# Reading the interface of a minibinder against a DUF7336 protein

This site asks a binder to satisfy exposed backbone groups, cover aromatic side chains and accommodate many carboxylates, all of which cost energy to strip of water. The target is a DUF7336 domain-containing protein from Eubacteriales, possibly just one domain of it, and the binder has 86 residues. All structures and outcomes here are computed predictions of the interface, not measurements.

Target sequence: MKCYLMYHIHVFEDETKDYKIIGVFTSYDKALDVKGKYSSELVGFKDYPSGFCIEEFEVVGLDVAKQRTVYVIFTYIYKDGEEEELSVIKIVRNKKEFKKFIKKYKSKYKIKKNQYFEYEEHNLNEKCWQEGFITYDCKYEGNI

Starting binder: MPKFFPSPASLEAAAELYRLLEEGKVKLPIDDPELEALVLEALRNPAASGGNLRVRKFRSKDGDTVFIVAEAREGKLYVIKARRRR

Predicted starting complex, target first:
Amino acid sequence: MKCYLMYHIHVFEDETKDYKIIGVFTSYDKALDVKGKYSSELVGFKDYPSGFCIEEFEVVGLDVAKQRTVYVIFTYIYKDGEEEELSVIKIVRNKKEFKKFIKKYKSKYKIKKNQYFEYEEHNLNEKCWQEGFITYDCKYEGNI
Amino acid sequence: MPKFFPSPASLEAAAELYRLLEEGKVKLPIDDPELEALVLEALRNPAASGGNLRVRKFRSKDGDTVFIVAEAREGKLYVIKARRRR
Repeated sequence: MKCYLMYHIHVFEDETKDYKIIGVFTSYDKALDVKGKYSSELVGFKDYPSGFCIEEFEVVGLDVAKQRTVYVIFTYIYKDGEEEELSVIKIVRNKKEFKKFIKKYKSKYKIKKNQYFEYEEHNLNEKCWQEGFITYDCKYEGNI
Repeated sequence: MPKFFPSPASLEAAAELYRLLEEGKVKLPIDDPELEALVLEALRNPAASGGNLRVRKFRSKDGDTVFIVAEAREGKLYVIKARRRR
């Protein structure tokens, strides 16, 4: 079954980024409806509407009549307290499929030292960050 | 309100940020003293925040260490960017 991951990237003036997962949707039109409402109504999102991204993932064996929860898989490099190369690589239906996917991924790709894999549980069509967001930015106010 | 599950990276970043704040090498750019105090308390013991805090550490293009703190509090999400200067 195809699912649509929507996230928002807020880019600060020094080009650092903050990522927010808005939700995992069962149709592109549902994602677009949520994007439209967030962009017009919610503090933060209405000021930065260009930060929304929608990405399609195949969730193998997902039956929405039987379950409404999916697992978003992240990978990143962790070195000296820093996360680098953070990306979403798959959405799976359960923790068993997460373990299978990671085993297959590691057999297919060379894994860097300090490369980690995590997951986040999301309810399908559930909207996150409905309160919007407020930013506090250091703004290169230099002598701090 | 989605919860942030602490990762080892988030816990380590929070501990580093708190230490730098105590040393005066970073300031939180928060103009509300009450909010600042609550954020400092959450950073001091991030495991106790119940998933309402996430800290990420980045290196800026200028080579500075940057922290992005996301804290869910009182029905709002606060996104706080703090920077260590070289």

Initially, the binder's third strand pairs with the target backbone at Ile134, Tyr136 and Cys138, while basic binder residues meet acidic ones nearby. Each mutant is built on the best design so far and compared with it.

## 1. Arg56Met

Arg56, in the binder's first strand, grazes target Glu83 and Leu86. Predicted binding is weaker with methionine, and the mutant has no reliable placement. Removing a positive charge beside a glutamate may cost an attraction that matters even at a distance.

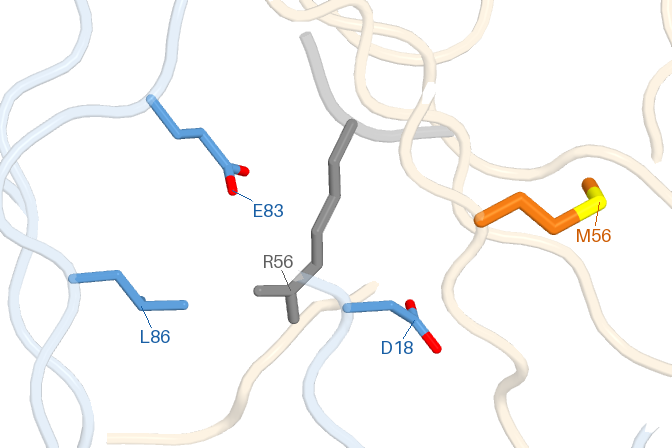
Arg56Met, overlaid on the earlier pose, near target Asp18, Glu83 and Leu86, with the old side chain gray, the new one orange and target residues blue. In every panel, a dashed line is a polar contact in that particular model; the text follows the consensus of the predictions, so the two can differ.

## 2. Arg54Lys

On the same strand, Arg54 only brushes target Glu83. The predicted effect is essentially neutral, so the starting design stays. Lysine makes no lasting target contact, but it keeps the charge, which may be enough at this peripheral position.

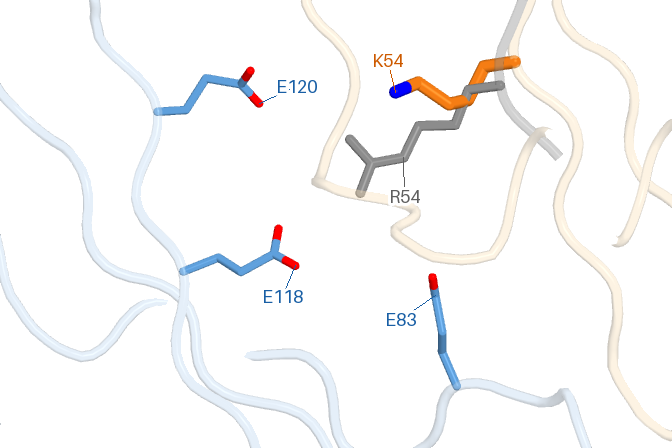
Arg54Lys with target Glu83, Glu118 and Glu120.

## 3. Ala70Tyr + Val79Ile

Ala70, in the binder's second strand, has no persistent target contact. Val79, in the third, lies against target Asp18, Phe133 and Thr135 and pairs with the backbone of Ile134 and Tyr136. Predicted binding is much stronger, and this becomes the best design so far.

Tyr70 reaches target Asp18, while Ile79 keeps the backbone pairing and exchanges Thr135 for Lys20. Elsewhere, binder Pro8 meets target Tyr78, binder Glu12 loses its hydrogen bond to that tyrosine, and binder Ile68 leaves Asp18. The larger side chains probably fill spare room, though neither can be credited alone.

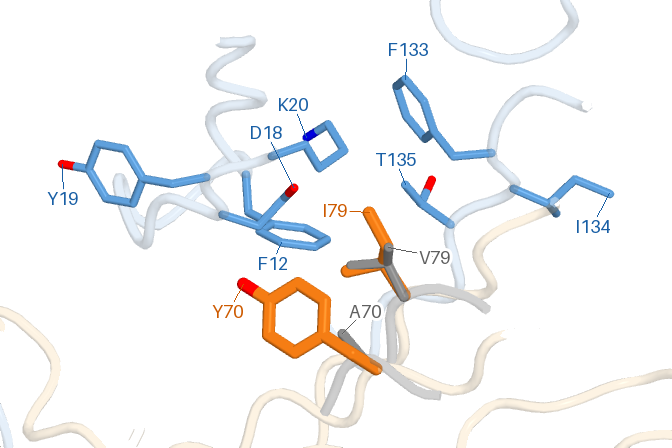
Ala70Tyr + Val79Ile with target Asp18, Lys20, Phe133 and Thr135.

## 4. Glu12Arg

Glu12, in the binder's first helix, now makes only glancing contact with target Tyr78. Arginine is strongly disfavored by the calculation, which finds no dependable pose. So faint a contact hardly explains this, but evidently an acidic target does not welcome positive charge everywhere.

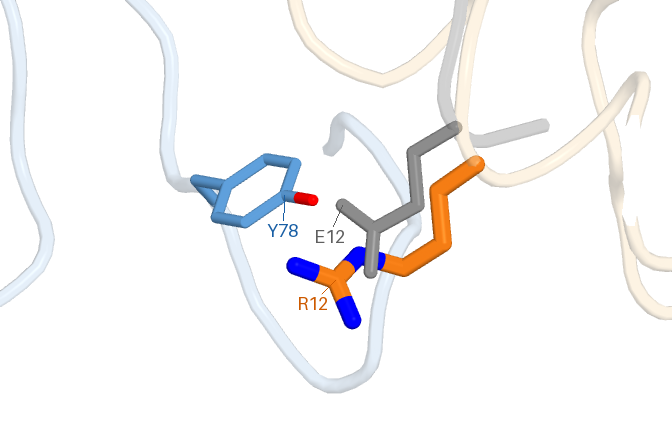
Glu12Arg beside target Tyr78.

## 5. Leu35Glu + Lys57Arg

Leu35, in the binder's second helix, rests against target Tyr136. Binder Lys57 lies along target Glu82 and pairs with the backbone of Glu83. The combination is predicted to destabilize the complex severely, leaving its arrangement uncertain. A carboxylate replacing a hydrophobic contact is the likelier culprit, but the bulkier arginine tip could also contribute.

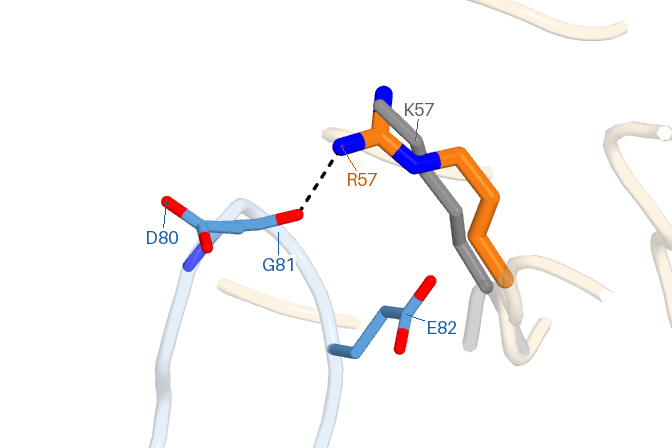
The Lys57Arg mutation with target Asp80, Gly81 and Glu82.

## 6. Ala82Ile

Ala82, in the binder's third strand, just reaches target Cys138. With isoleucine, the predicted effect is strongly negative. The contact remains marginal, while binder Lys3 loses target Ile21 and gains Glu120, and binder Phe5 and Arg59 lose contacts. The added bulk may disturb how the binder sits, although nothing local shows how.

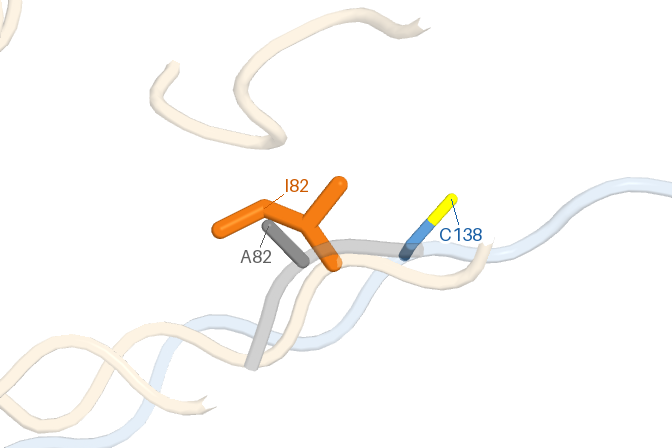
Ala82Ile beside target Cys138.

## 7. Val66Thr

Val66, in the binder's second strand, sits at the fringe of target Asp14 and Thr16. Predicted binding falls sharply. Threonine keeps those light contacts, but binder Ile79 loses target Asp18 and Lys20. Since the shapes are so similar, replacing a methyl with a hydroxyl probably unsettles nonpolar packing in the binder's sheet.

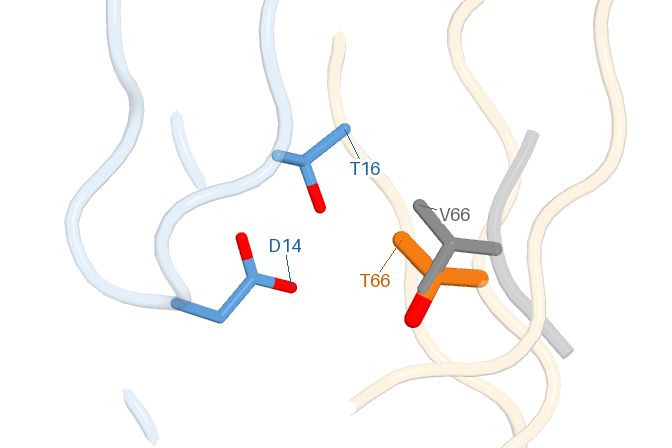
Val66Thr with target Asp14 and Thr16.

## 8. Tyr78Trp

The binder's own Tyr78, in its third strand, lies against target Ile134 and Tyr136. The calculation heavily disfavors tryptophan. The larger ring keeps both partners, and binder Glu12 and Arg83 gain contacts, but binder Lys3 loses target Ile21, Glu121 and His122. A changed fit here may propagate to the binder's N-terminal segment.

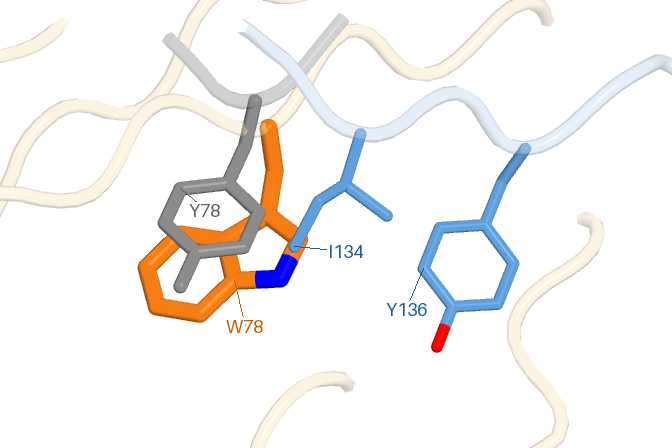
Binder Tyr78Trp with target Ile134 and Tyr136.

## 9. Pro29Tyr

Pro29, in a binder loop, nestles against target Tyr136, Asp137 and Cys138. Tyrosine is predicted to destabilize the complex greatly. It retains only a faint contact with Cys138, and binder Lys3 and Phe5 lose contacts too. Proline's compact ring and constrained backbone likely fit this surface in a way a projecting aromatic cannot.

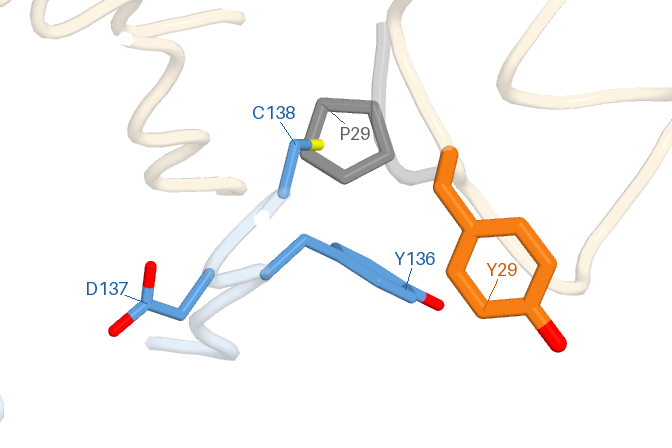
Pro29Tyr with target Tyr136, Asp137 and Cys138.

## 10. Ile68Val

Ile68, in the binder's second strand, contacts target Phe12 and Thr16. Predicted binding is far weaker with valine, and no convincing pose emerges. The residue is only one carbon smaller, suggesting that isoleucine's full reach is needed to fill the space beside Phe12.

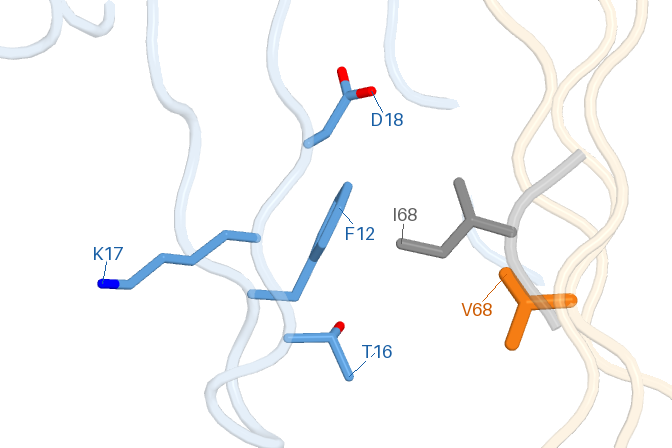
Ile68Val with target Phe12, Thr16, Lys17 and Asp18.

## 11. Ala72Ile

Ala72, further along that strand, makes no consistent contact with the target. The mutation has a large negative predicted effect, and the binder cannot be placed with confidence. There is no lost contact to blame; isoleucine may crowd the binder's own fold or the nearby target loop.

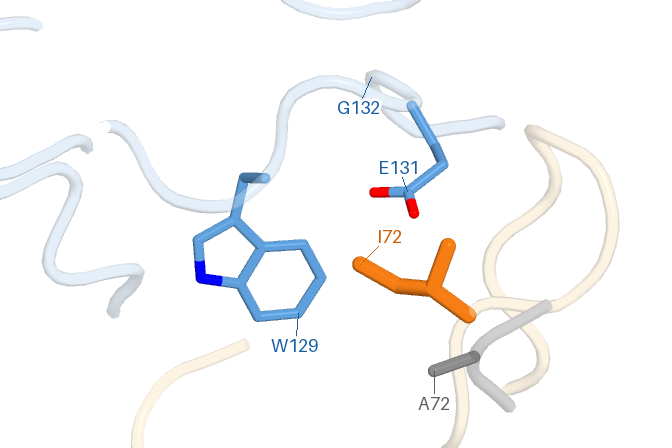
Ala72Ile near target Trp129, Glu131 and Gly132.

## 12. Tyr78Phe

This mutation removes the hydroxyl from binder Tyr78, the neighbor of target Ile134 and Tyr136. It is strongly disfavored by the calculation. Phenylalanine keeps Ile134 but loses Tyr136; binder Ser7 gains a hydrogen bond, while Lys3 and Phe5 lose contacts. Taken with tryptophan, this suggests that tyrosine's particular length and polar tip matter beyond its aromaticity.

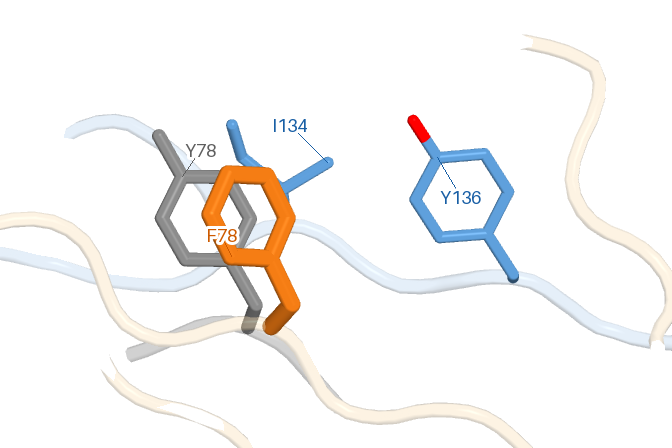
Binder Tyr78Phe with target Ile134 and Tyr136.

## 13. Arg59Tyr

Arg59, in the binder's first strand, lies along target Glu82 and forms a salt bridge with it. Predicted binding is much weaker, with no well-defined pose. Tyrosine cannot supply the positive charge, and losing the ion pair is the simplest explanation.

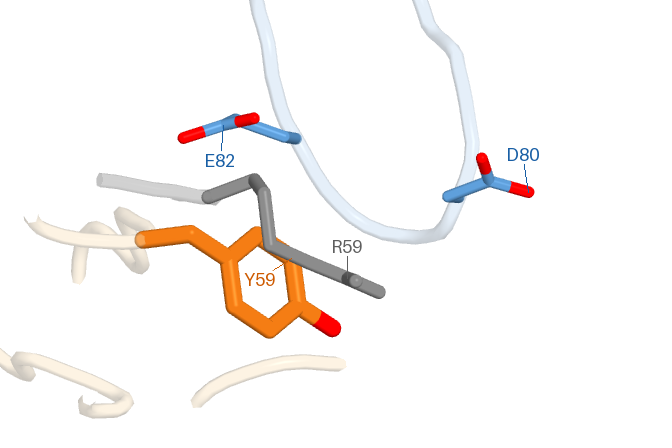
Arg59Tyr with target Asp80 and Glu82.

## 14. Leu77Ile

Leu77, in the binder's third strand, touches target Trp129 and pairs with the backbone of Ile134. Isoleucine is predicted to stabilize the complex, and it joins Tyr70 and Ile79 in the best design so far.

Ile77 keeps both interactions and adds target Glu131. Binder Ser60 also meets target Asp14, while binder Ile79 leaves Lys20. Beta-branched residues favor extended backbones, so isoleucine may steady the pairing strand while fitting the target loop more closely.

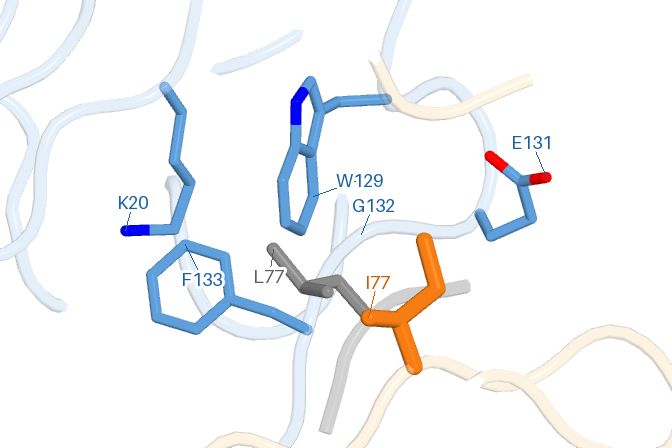
Leu77Ile with target Trp129, Glu131, Gly132 and Phe133.

## 15. Arg85Phe

Arg85, in the binder's tail, skims the target from Tyr140 to Asn143. The predicted effect is negative. Phenylalanine finds no stable partner, and binder Met1, Lys3 and Phe5 lose interactions. A flexible cation probably suits the neighborhood of target Glu141 better, though that does not explain the N-terminal losses.

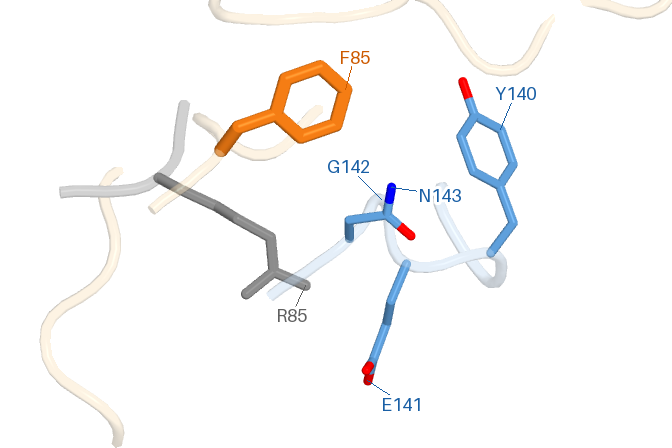
Arg85Phe with target Tyr140, Glu141, Gly142 and Asn143.

## 16. Phe58Trp + Arg59Ala

Binder Phe58 contacts target Thr16 and Glu83, and binder Arg59 forms the salt bridge to Glu82. Together, the mutations are predicted to destabilize the complex substantially. The binder shifts: Trp58 touches Thr16 and Glu84, Ala59 scarcely reaches Glu82, and binder Met1 and Lys3 lose hydrogen bonds. Loss of the ion pair would agree with Arg59Tyr, but the larger ring may share responsibility.

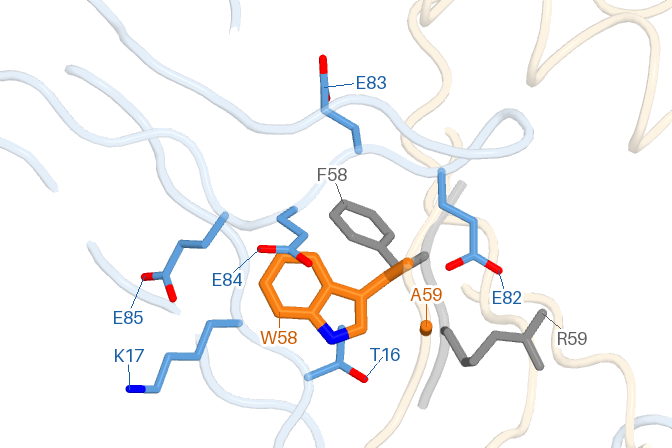
Phe58Trp + Arg59Ala with target Thr16, Glu82, Glu83 and Glu84.

## The resulting design

The best design overall is mutant 14, carrying Ala70Tyr + Leu77Ile + Val79Ile. Its predicted binding is much stronger than the starting design's, and its interface is modelled with confidence.

Final binder: MPKFFPSPASLEAAAELYRLLEEGKVKLPIDDPELEALVLEALRNPAASGGNLRVRKFRSKDGDTVFIVYEAREGKIYIIKARRRR

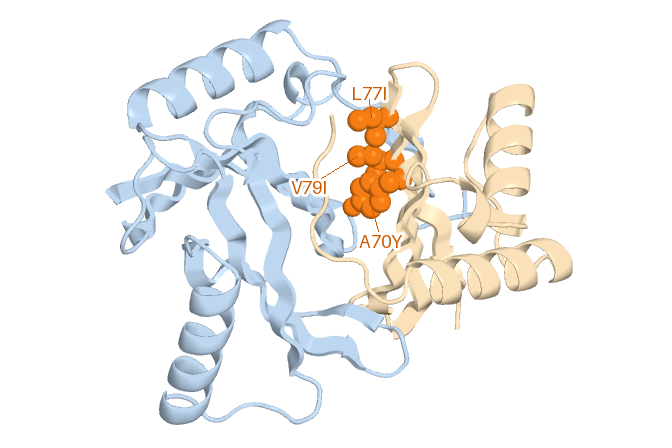
The final complex, with the target pale blue, the binder pale orange and the changed side chains as orange spheres.

## What this target wants

The predictions favor a binder strand paired with target Ile134, Tyr136 and Cys138, with isoleucines at binder positions 77 and 79 against Trp129. Binder Tyr70, introduced together with Ile79, also touches Trp129 and hydrogen-bonds to Asp18. Binder Ile68 covers target Phe12, while binder Pro29, Leu35 and Tyr78 surround target Tyr136.

Around this core, the models favor positive charges at particular places: binder Arg56 by target Glu83 and Arg59 by Glu82. Binder Lys61, Lys81 and Arg83 also form salt bridges, though they go untested. So does the binder's N-terminal segment, whose Lys3 and Phe5 contacts slip in several disfavored mutants.

The calculations argue against enlarging binder Ala72 or Ala82 to isoleucine, shortening Ile68, making Val66 polar, putting arginine at position 12, or replacing Pro29, Tyr78 or Arg85 with the aromatics tried. Even conservative changes and lightly contacting positions can carry a large predicted cost.